Interviewer: Which surface of the target does this nanobody cover?

Designer: A patch of helix and adjoining loop on 2-C-methyl-D-erythritol 2,4-cyclodiphosphate synthase from Spirochaetota. The structures and every change in binding are predictions, not measurements.

Interviewer: The target sequence is: MYTGLGYDIHKLVRNRKFILGNIEIPYSKGFLAHSDGDVLIHALIDALLGAGGFGDIGSYFPDNDPAYKGIDSSLLLQKTMTMLTNEKYQLINIDATIICQKPKIGTYKDIIKEKLSQLTGLPKERISIKGKTKECMDSAGKGKAVEVFCAVLIKRGE

The starting nanobody, numbered sequentially along its chain, is: QVQLVESGGGLVQAGGSLRLSCAASRRGILFVIVAWFRQAPGKEREFVAKIYLNGKTTTYGDSVKGRFTISRDNAEYLVYLQMDSLKPEDTAVYYCAATDKSSESNDESAFDYWGQGTQVTVSS

A model of the two together, with the target as the first chain:
């Protein structure tokens, strides 16, 4: 059994889409990023790469690489899952904490879980999505950014 | 072991169109770069086009700009080469090539996986 911890933060700016867990959430701002800025999927990738001993997301998907400009982050997740499968790793569970002052994400948690289940093959019951605010502490608590911590557990097959 | 498989080749009259497809022999594989090369009889293999994983960043050889379009459908794991306004000098074996290493190089050496090729013949 191997654990991985991932972290990501993206600034919120006007004229960008707010895409979280591959779900577009209506809001006046979205993520400033080289990709689509999906901070949840990025933290999940970071956790998966860490658990597999591959390194971090920046080493595999650099934000200056034209291959990833504007990319749907679910494609990066698919690449990561393939890397795990090629090394005979099996994903066991996901536990993510999303620090987001606005928009409220509570009504989207179930659809996000369903989408992540679809993307990873993991049953929804093994996916935990938790929302927090920081009570106006730091950039995430002031609504200028969204942060995600993601933990995963994987095992190596025979 | 992953192999690429080209399809859609054939005989077409000058001015016509043809669409080539490329797939991996194993489903569910997305390469960072997929490219088309071609080799006419008695000539060296030449770069035709490439497309990056984002499906938007593309590069074309000078001889095909404006006539050929590379695209990819990541949901179906397919890459296409749409060839319009075909000329007899487009007659060649067309090869699909791929790599998981992002590179600006259009040399054959930048690509790790290759297909066996599909013949395109453009008659005058």
């Amino acid at each position: 059994m191997y654990t991985g911890l991932g972290y990501d933060i993206h600034k919120l700016v006007r004229n960008r889409k707010f895409i979280l867990g591959n779900i577009e959430i209506p809001y006046s701002k979205g993520f400033l990023a080289h990709s689509d800025g999906d901070v949840l999927i990025h933290a999940l990738i970071d956790a998966l790469l860490g658990a597999g001993g591959f390194g971090d997301i920046g080493s595999y998907f650099p934000d200056n690489d034209p291959a990833y400009k504007g990319i749907d982050s679910s494609l990066l997740l698919q690449k990561t899952m393939t890397m795990l499968t090629n090394e005979k790793y099996q994903l066991i569970n996901i536990d993510a904490t999303i620090i987001c002052q606005k928009p409220k994400i509570g009504t989207y948690k179930d659809i996000i879980k369903e989408k992540l289940s679809q993307l990873t093959g993991l049953p929804k019951e093994r996916i935990s999505i938790k929302g927090k605010t920081k009570e106006c502490m730091d950039s995430a608590g002031k609504g200028k950014a969204v942060e995600v911590f993601c933990a995963v557990l994987i095992k190596r097959g025979e | 072991q992953v192999q690429l498989v080209e399809s859609g080749g054939g005989l077409v009259q000058a001015g016509g169109s043809l669409r080539l497809s490329c797939a991996a022999s194993r489903r569910g594989i997305l390469f960072v770069i997929v490219a088309w090369f071609r080799q006419a009889p008695g000539k060296e293999r030449e770069f035709v086009a490439k497309i990056y994983l984002n499906g938007k960043t593309t590069t074309y050889g000078d001889s095909v700009k404006g006539r050929f379009t590379i695209s990819r459908d990541n949901a179906e794991y397919l890459v296409y080469l749409q060839m319009d306004s075909l000329k007899p000098e487009d007659t060649a074996v067309y090869y699909c090539a791929a790599t998981d290493k992002s590179s600006e190089s259009n040399d054959e050496s930048a690509f790790d996986y290759w297909g066996q090729g599909t013949q395109v013949t453009v008659s005058s």

What happens with L53→F and K56→S in the binder's CDR2?

Designer: The variant ranks lower, so the start remains the parent sequence. Binder L53 rests against target I71 and K79, while K56 only grazes target G70. The variant cannot be placed reliably, so its new contacts are unknown.

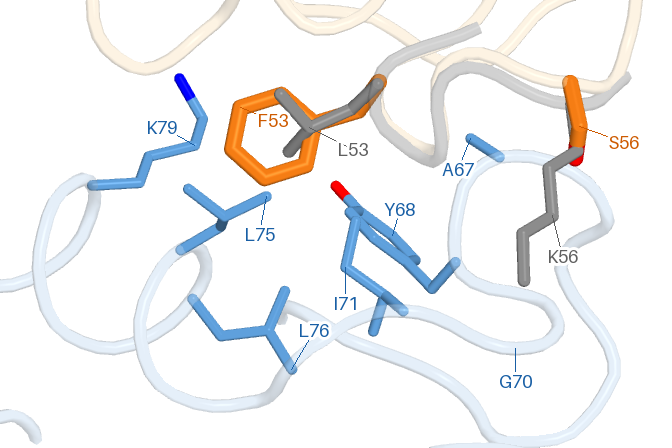
L53→F and K56→S near target G70, I71 and K79, with old side chains gray, new ones orange and target residues blue. Dashes in these pictures mark polar contacts in a single prediction; a bond that most other predictions lack is treated as absent in the text.

Interviewer: What about R27→Y and I33→A in CDR1?

Designer: The modelled interaction gets stronger, and both replacements enter the parent sequence. Neither position touches the target steadily before or after, so the contacts don't explain the gain.

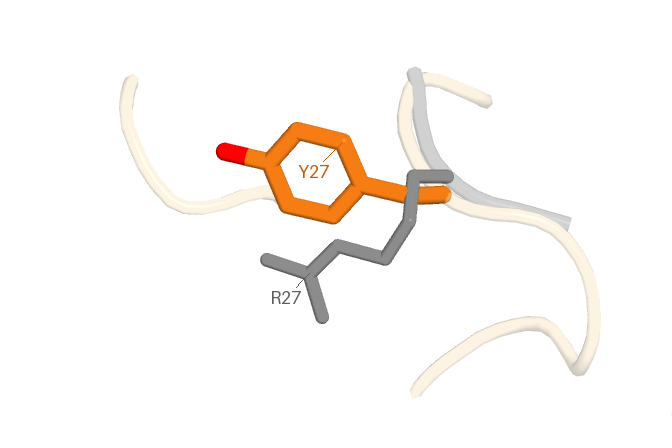
R27→Y, with no target residue close enough to draw.

Interviewer: And L30→V in CDR1 with Y52→K in CDR2?

Designer: That pair is predicted to weaken binding greatly and is dropped. Binder L30 lies against target Q78 and makes a backbone hydrogen bond to K79, while binder Y52 leans on target A67. The variant has no dependable pose. Valine may reach less far across the helix, and lysine's charge may suit an alanine surface poorly.

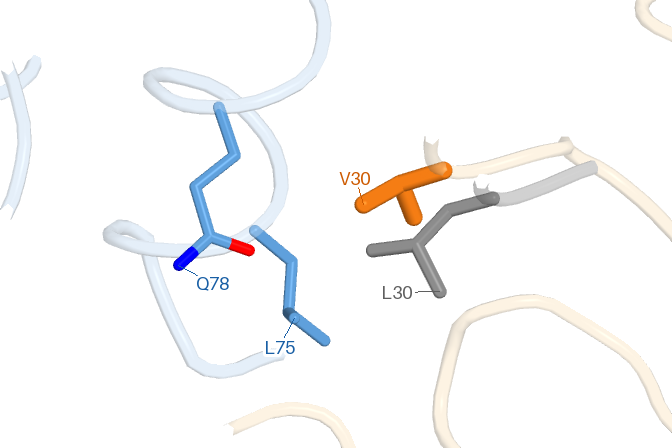
L30→V beside target L75 and Q78.

Interviewer: How do L30→F and Y52→L fare at the same positions?

Designer: This variant is predicted to bind more tightly and becomes the parent sequence. Binder F30 keeps the backbone hydrogen bond and lies against target K79 as well as Q78, and binder L52 meets target P66 as well as A67. A broad ring plausibly suits the carbon stems of glutamine and lysine, and leucine the small nonpolar patch, though either could supply the gain.

Elsewhere, binder Y27 reaches target T82 and binder V32 reaches target A67. Binder L53 leaves target K79, and binder T57 loses its hydrogen bond to the target's P66 backbone.

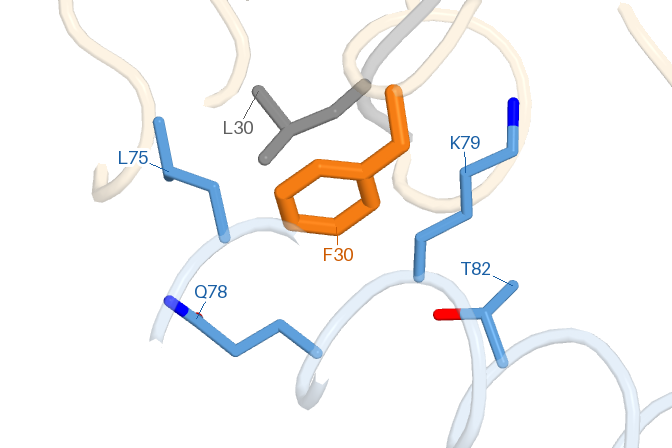
L30→F among target L75, Q78, K79 and T82.

Interviewer: What comes of G28→T, I29→F and V34→M in CDR1?

Designer: The variant ranks far higher, and all three are carried forward. None of these positions holds a steady target contact in either form. Binder F30 picks up target T82 as binder Y27 lets it go, which hardly explains so large a gain. The replacements may support the loop's shape, but that is an inference.

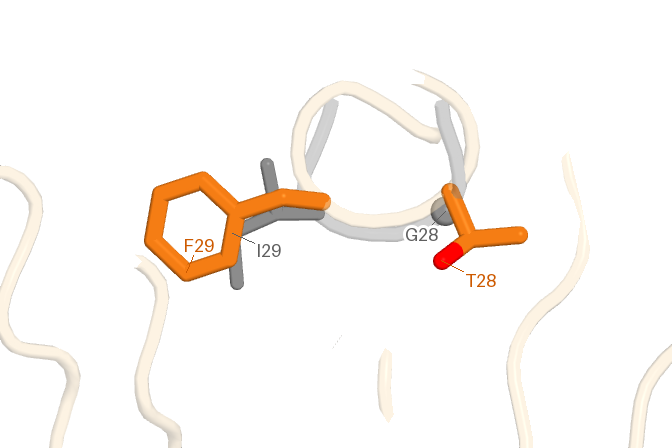
G28→T and I29→F, with no target residue near enough to show.

Interviewer: What about Y27→F with the CDR3 replacements D100→Y and S103→M?

Designer: This is expected to be a much weaker binder, so the parent sequence stays. Binder D100 loses its salt bridge to target K79, and binder S103 its hydrogen bond to target D65, with neither newcomer finding a steady partner. Binder residue 27 shifts from target N86 to T82 and T85. Binder F30 also loses target T82 and its backbone hydrogen bond to K79, and binder V32 leaves target A67. The broken polar pairings are a plausible cause.

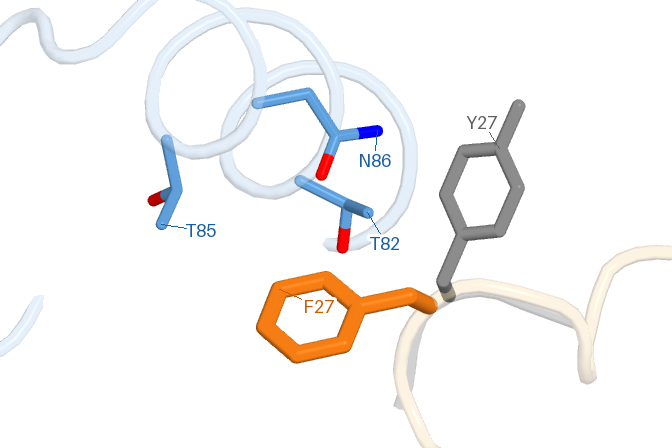
Y27→F near target T82, T85 and N86.

Interviewer: And Y27→R with S103→Y?

Designer: It ranks lower and is not kept. Binder R27 still touches target N86. Binder Y103 keeps the hydrogen bond to target D65, presses against D65 and A67, and adds a hydrogen bond to the A67 backbone. However, binder V32 loses target Y68 and binder L52 loses target P66, so the larger side chain may gain contacts at its neighbours' expense.

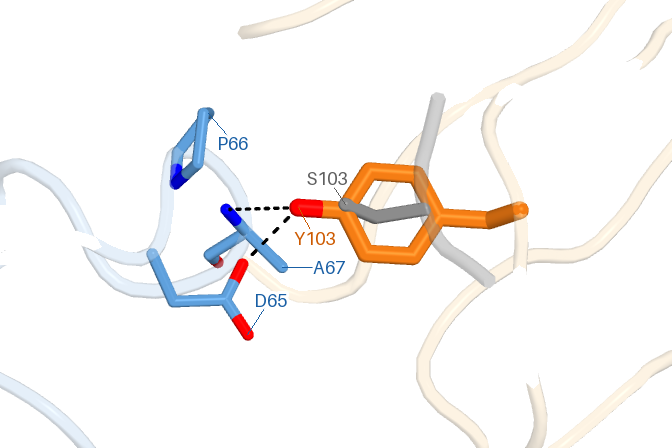
S103→Y beside target D65, P66 and A67.

Interviewer: What do Y27→R, F30→L and L52→Y do together?

Designer: The modelled interaction gets much weaker, so these starting residues are not restored. Binder F30 spans target L75, Q78, K79 and T82, whereas leucine keeps only Q78 and K79, including the backbone hydrogen bond. Binder R27 merely brushes target N86, binder Y52 retains target P66 and A67, and binder V32 loses target Y68. Reduced coverage of the helix probably contributes.

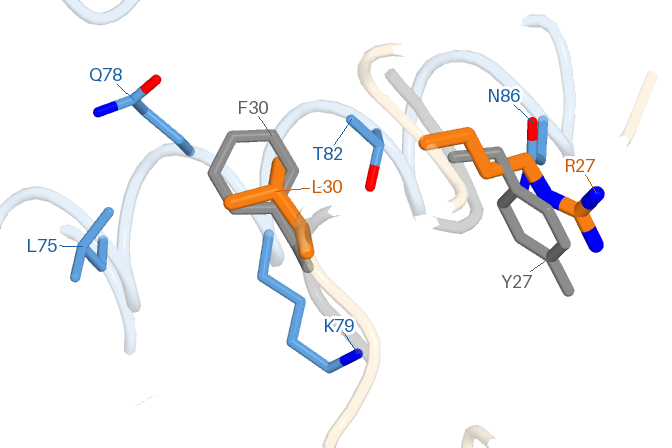
F30→L and Y27→R along target L75, Q78, K79, T82 and N86.

Interviewer: How about S102→G and A110→V in CDR3?

Designer: Predicted binding is essentially unchanged, and the parent sequence stands. Neither position engages the target steadily before or after. Binder F30 loses target T82, which suggests that this contact alone matters little.

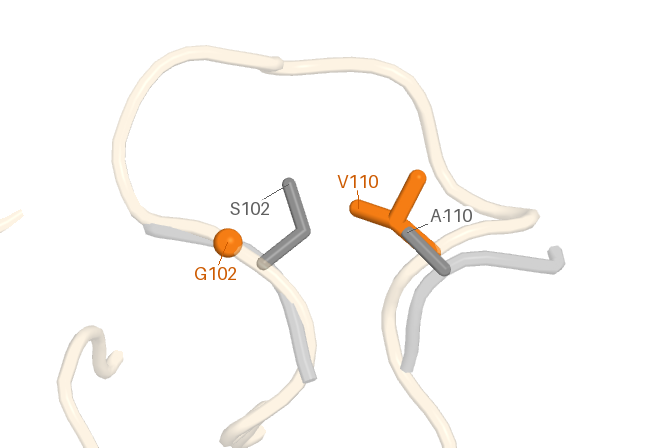
S102→G and A110→V, with no target residue within drawing distance.

Interviewer: What happens with Y27→T, F31→E and S103→Y?

Designer: The variant is predicted to bind far more weakly and is set aside. In the parent sequence, Y27 touches target N86, F31 in CDR1 skims target K79, and S103 hydrogen-bonds to target D65. A glutamate near lysine might seem attractive, but no reliable pose emerges to show such a pairing or identify the cause.

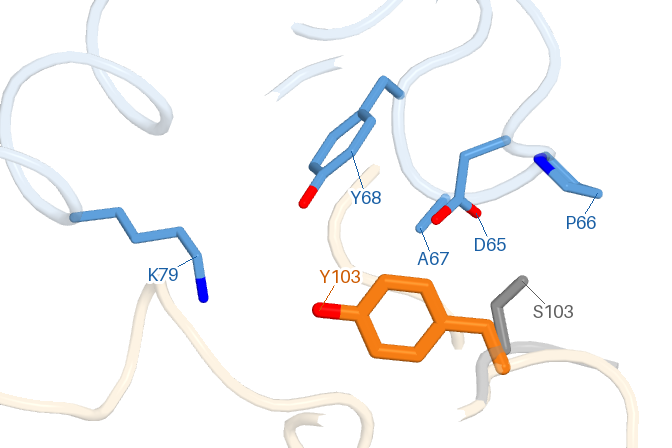
S103→Y laid onto the parent's pose, near target D65, P66 and A67.

Interviewer: And F30→D with L53→Y?

Designer: That ranks far lower, and neither is kept. Binder Y53 reaches beyond target I71 to Y68 and L75, and hydrogen-bonds to the L75 backbone. Binder D30 retains its contacts with target K79 but gives up L75, Q78 and T82, and binder V32 loses target Y68. A short, charged side chain seems a poor substitute for the ring, even beside a lysine.

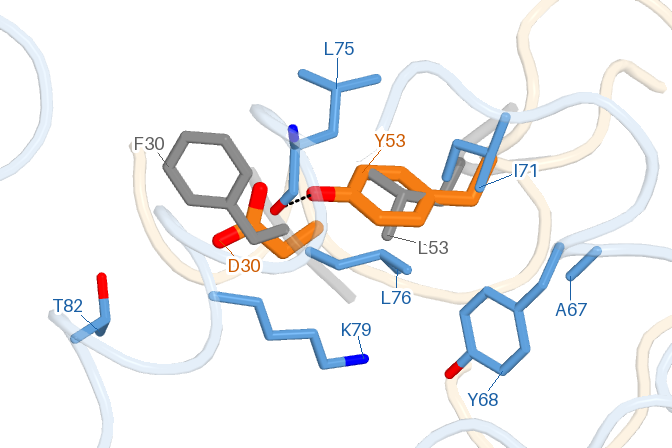
L53→Y and F30→D among target Y68, I71, L75, K79 and T82.

Interviewer: What about F31→D and L53→D?

Designer: They are predicted to weaken binding sharply, leaving the parent sequence in place. Binder F31 has only a glancing contact with target K79, while binder L53 sits against target I71. The variant's placement is uncertain, but stripping water from an aspartate to set it against isoleucine would probably be costly.

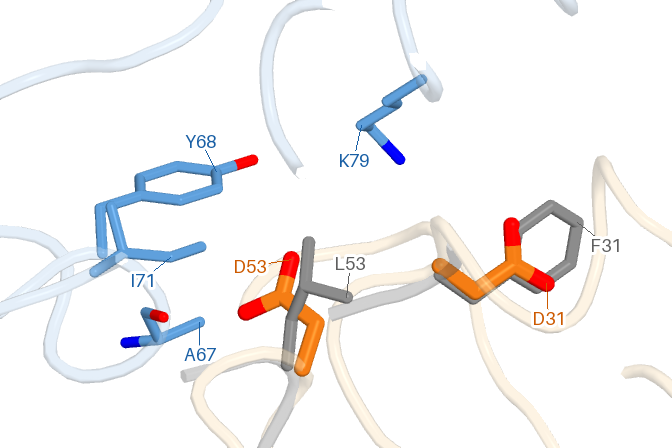
L53→D and F31→D laid onto the parent's pose, near target Y68, I71 and K79.

Interviewer: How do L52→V and N54→E fare in CDR2?

Designer: The modelled interaction gets far weaker, and the pair is dropped. Binder L52 covers target P66 and A67. Binder N54 nestles against target A67 and I71, hydrogen-bonds to the backbone of P66 and K69, and pairs its own backbone with that of A67. No trustworthy pose results, but glutamate is longer and lacks asparagine's amide donor, which could undo that fit.

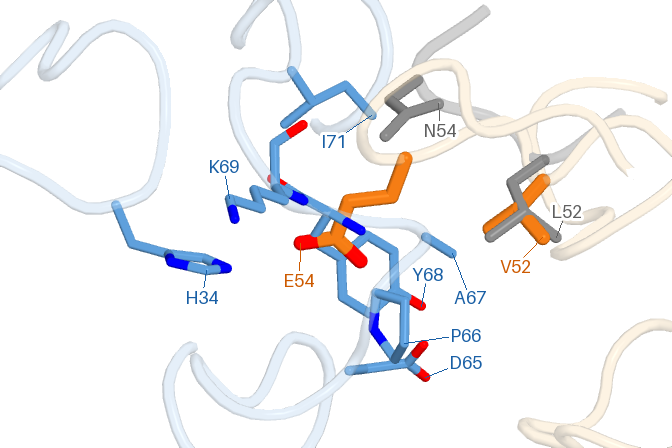
N54→E and L52→V laid onto the parent's pose, near target P66, A67, K69 and I71.

Interviewer: And L53→M with N54→W?

Designer: This variant is expected to be a far weaker binder and is not adopted. Its pose is unresolved. Methionine might preserve leucine's nonpolar contact with target I71, but tryptophan is probably too bulky to reproduce asparagine's hydrogen bonds to the target backbone.

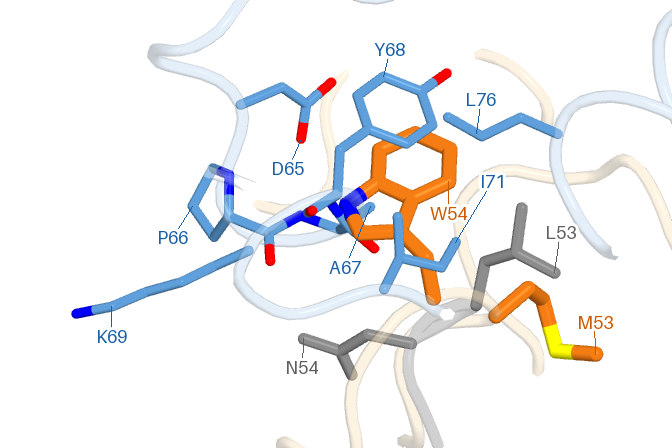
N54→W and L53→M laid onto the parent's pose, beside target P66, A67, K69 and I71.

Interviewer: What comes of F30→E, F31→H and L52→R?

Designer: The variant ranks far lower, so the parent sequence is retained. Charges replace both the binder ring lying across target L75 to T82 and the binder leucine on target P66 and A67, while binder F31 has little contact to lose. Lost nonpolar packing is a reasonable guess, though there is no reliable pose to confirm it.

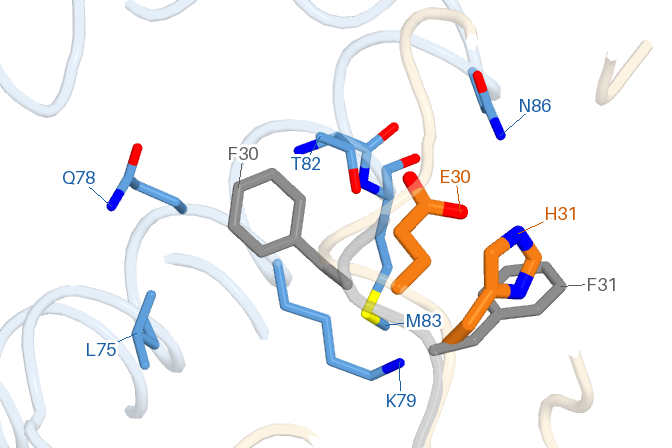
F30→E and F31→H laid onto the parent's pose, along target L75, Q78, K79 and T82.

Interviewer: What about F30→P with E104→N in CDR3?

Designer: It is predicted to bind much more weakly and is discarded. Binder P30 touches only target L75 and loses the backbone hydrogen bond to K79, while binder residue 104 loses its faint contact with target P66. The pose shifts, bringing binder F29 onto target L75 and K79, and binder L53 onto target Y68. Binder V32 leaves target A67 and Y68, and binder D100's salt bridge breaks. Proline's constrained backbone may reshape CDR1.

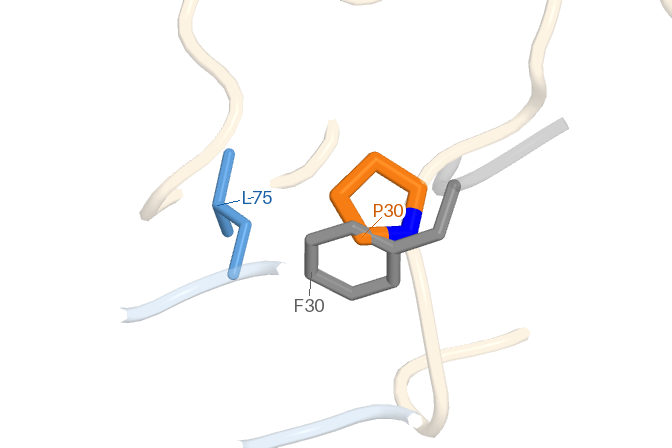
F30→P beside target L75, with the old binder laid onto the new pose.

Interviewer: And R26→T in CDR1 with L53→F and E104→Y?

Designer: The modelled interaction gets weaker, and the parent sequence stays. Binder residue 26 grazes target T82 either way. Binder F53 adds target Y68, L75 and K79 to I71, and binder Y104 settles against target P66. Yet binder F30 loses target T82 and binder V32 loses target Y68, so the added rings may crowd the existing fit.

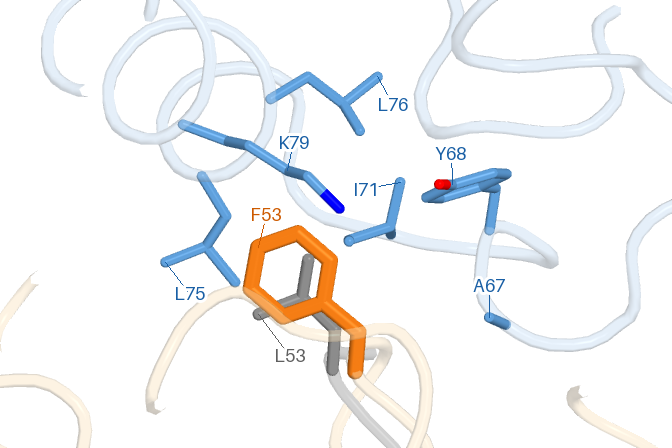
L53→F among target Y68, I71, L75 and K79.

Interviewer: Which design is best overall?

Designer: The one carrying R27→Y, G28→T, I29→F, L30→F, I33→A, V34→M and Y52→L. It ranks far higher than the start, and its interface is predicted with confidence.

Its sequence is: QVQLVESGGGLVQAGGSLRLSCAASRYTFFFVAMAWFRQAPGKEREFVAKILLNGKTTTYGDSVKGRFTISRDNAEYLVYLQMDSLKPEDTAVYYCAATDKSSESNDESAFDYWGQGTQVTVSS

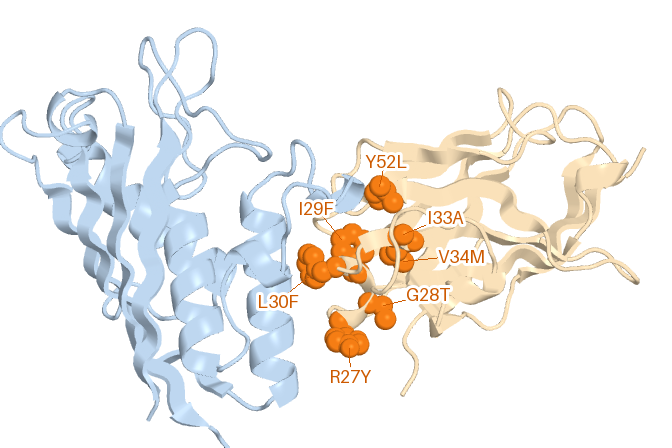
The whole final complex, with the target pale blue, the binder pale orange and side chains that differ from the start as orange spheres.

Interviewer: So what does this target want from a binder?

Designer: Along the target helix, the predictions favor an aromatic ring at binder position 30, across target L75, Q78, K79 and T82, flanked by binder Y27 on target N86 and framework N74 on target L75. In CDR2 they favor medium-sized nonpolar side chains, L52 on target P66 and A67 and L53 on target I71, followed by the small amide of N54 bonding to the target backbone. Binder V32 covers target A67 and Y68, acidic binder D100 pairs with target K79, and binder S103 hydrogen-bonds to target D65. The binder's T28, F29 and M34 are favored as a group despite lacking steady contact.

Because every replacement comes with others, individual preferences remain inferences. Still, the predictions argue against charge at binder positions 30, 31, 52 and 53, proline at 30, extra bulk at 53 or 54, and giving up the salt bridge. They favor keeping this fit intact over adding contacts that disturb it.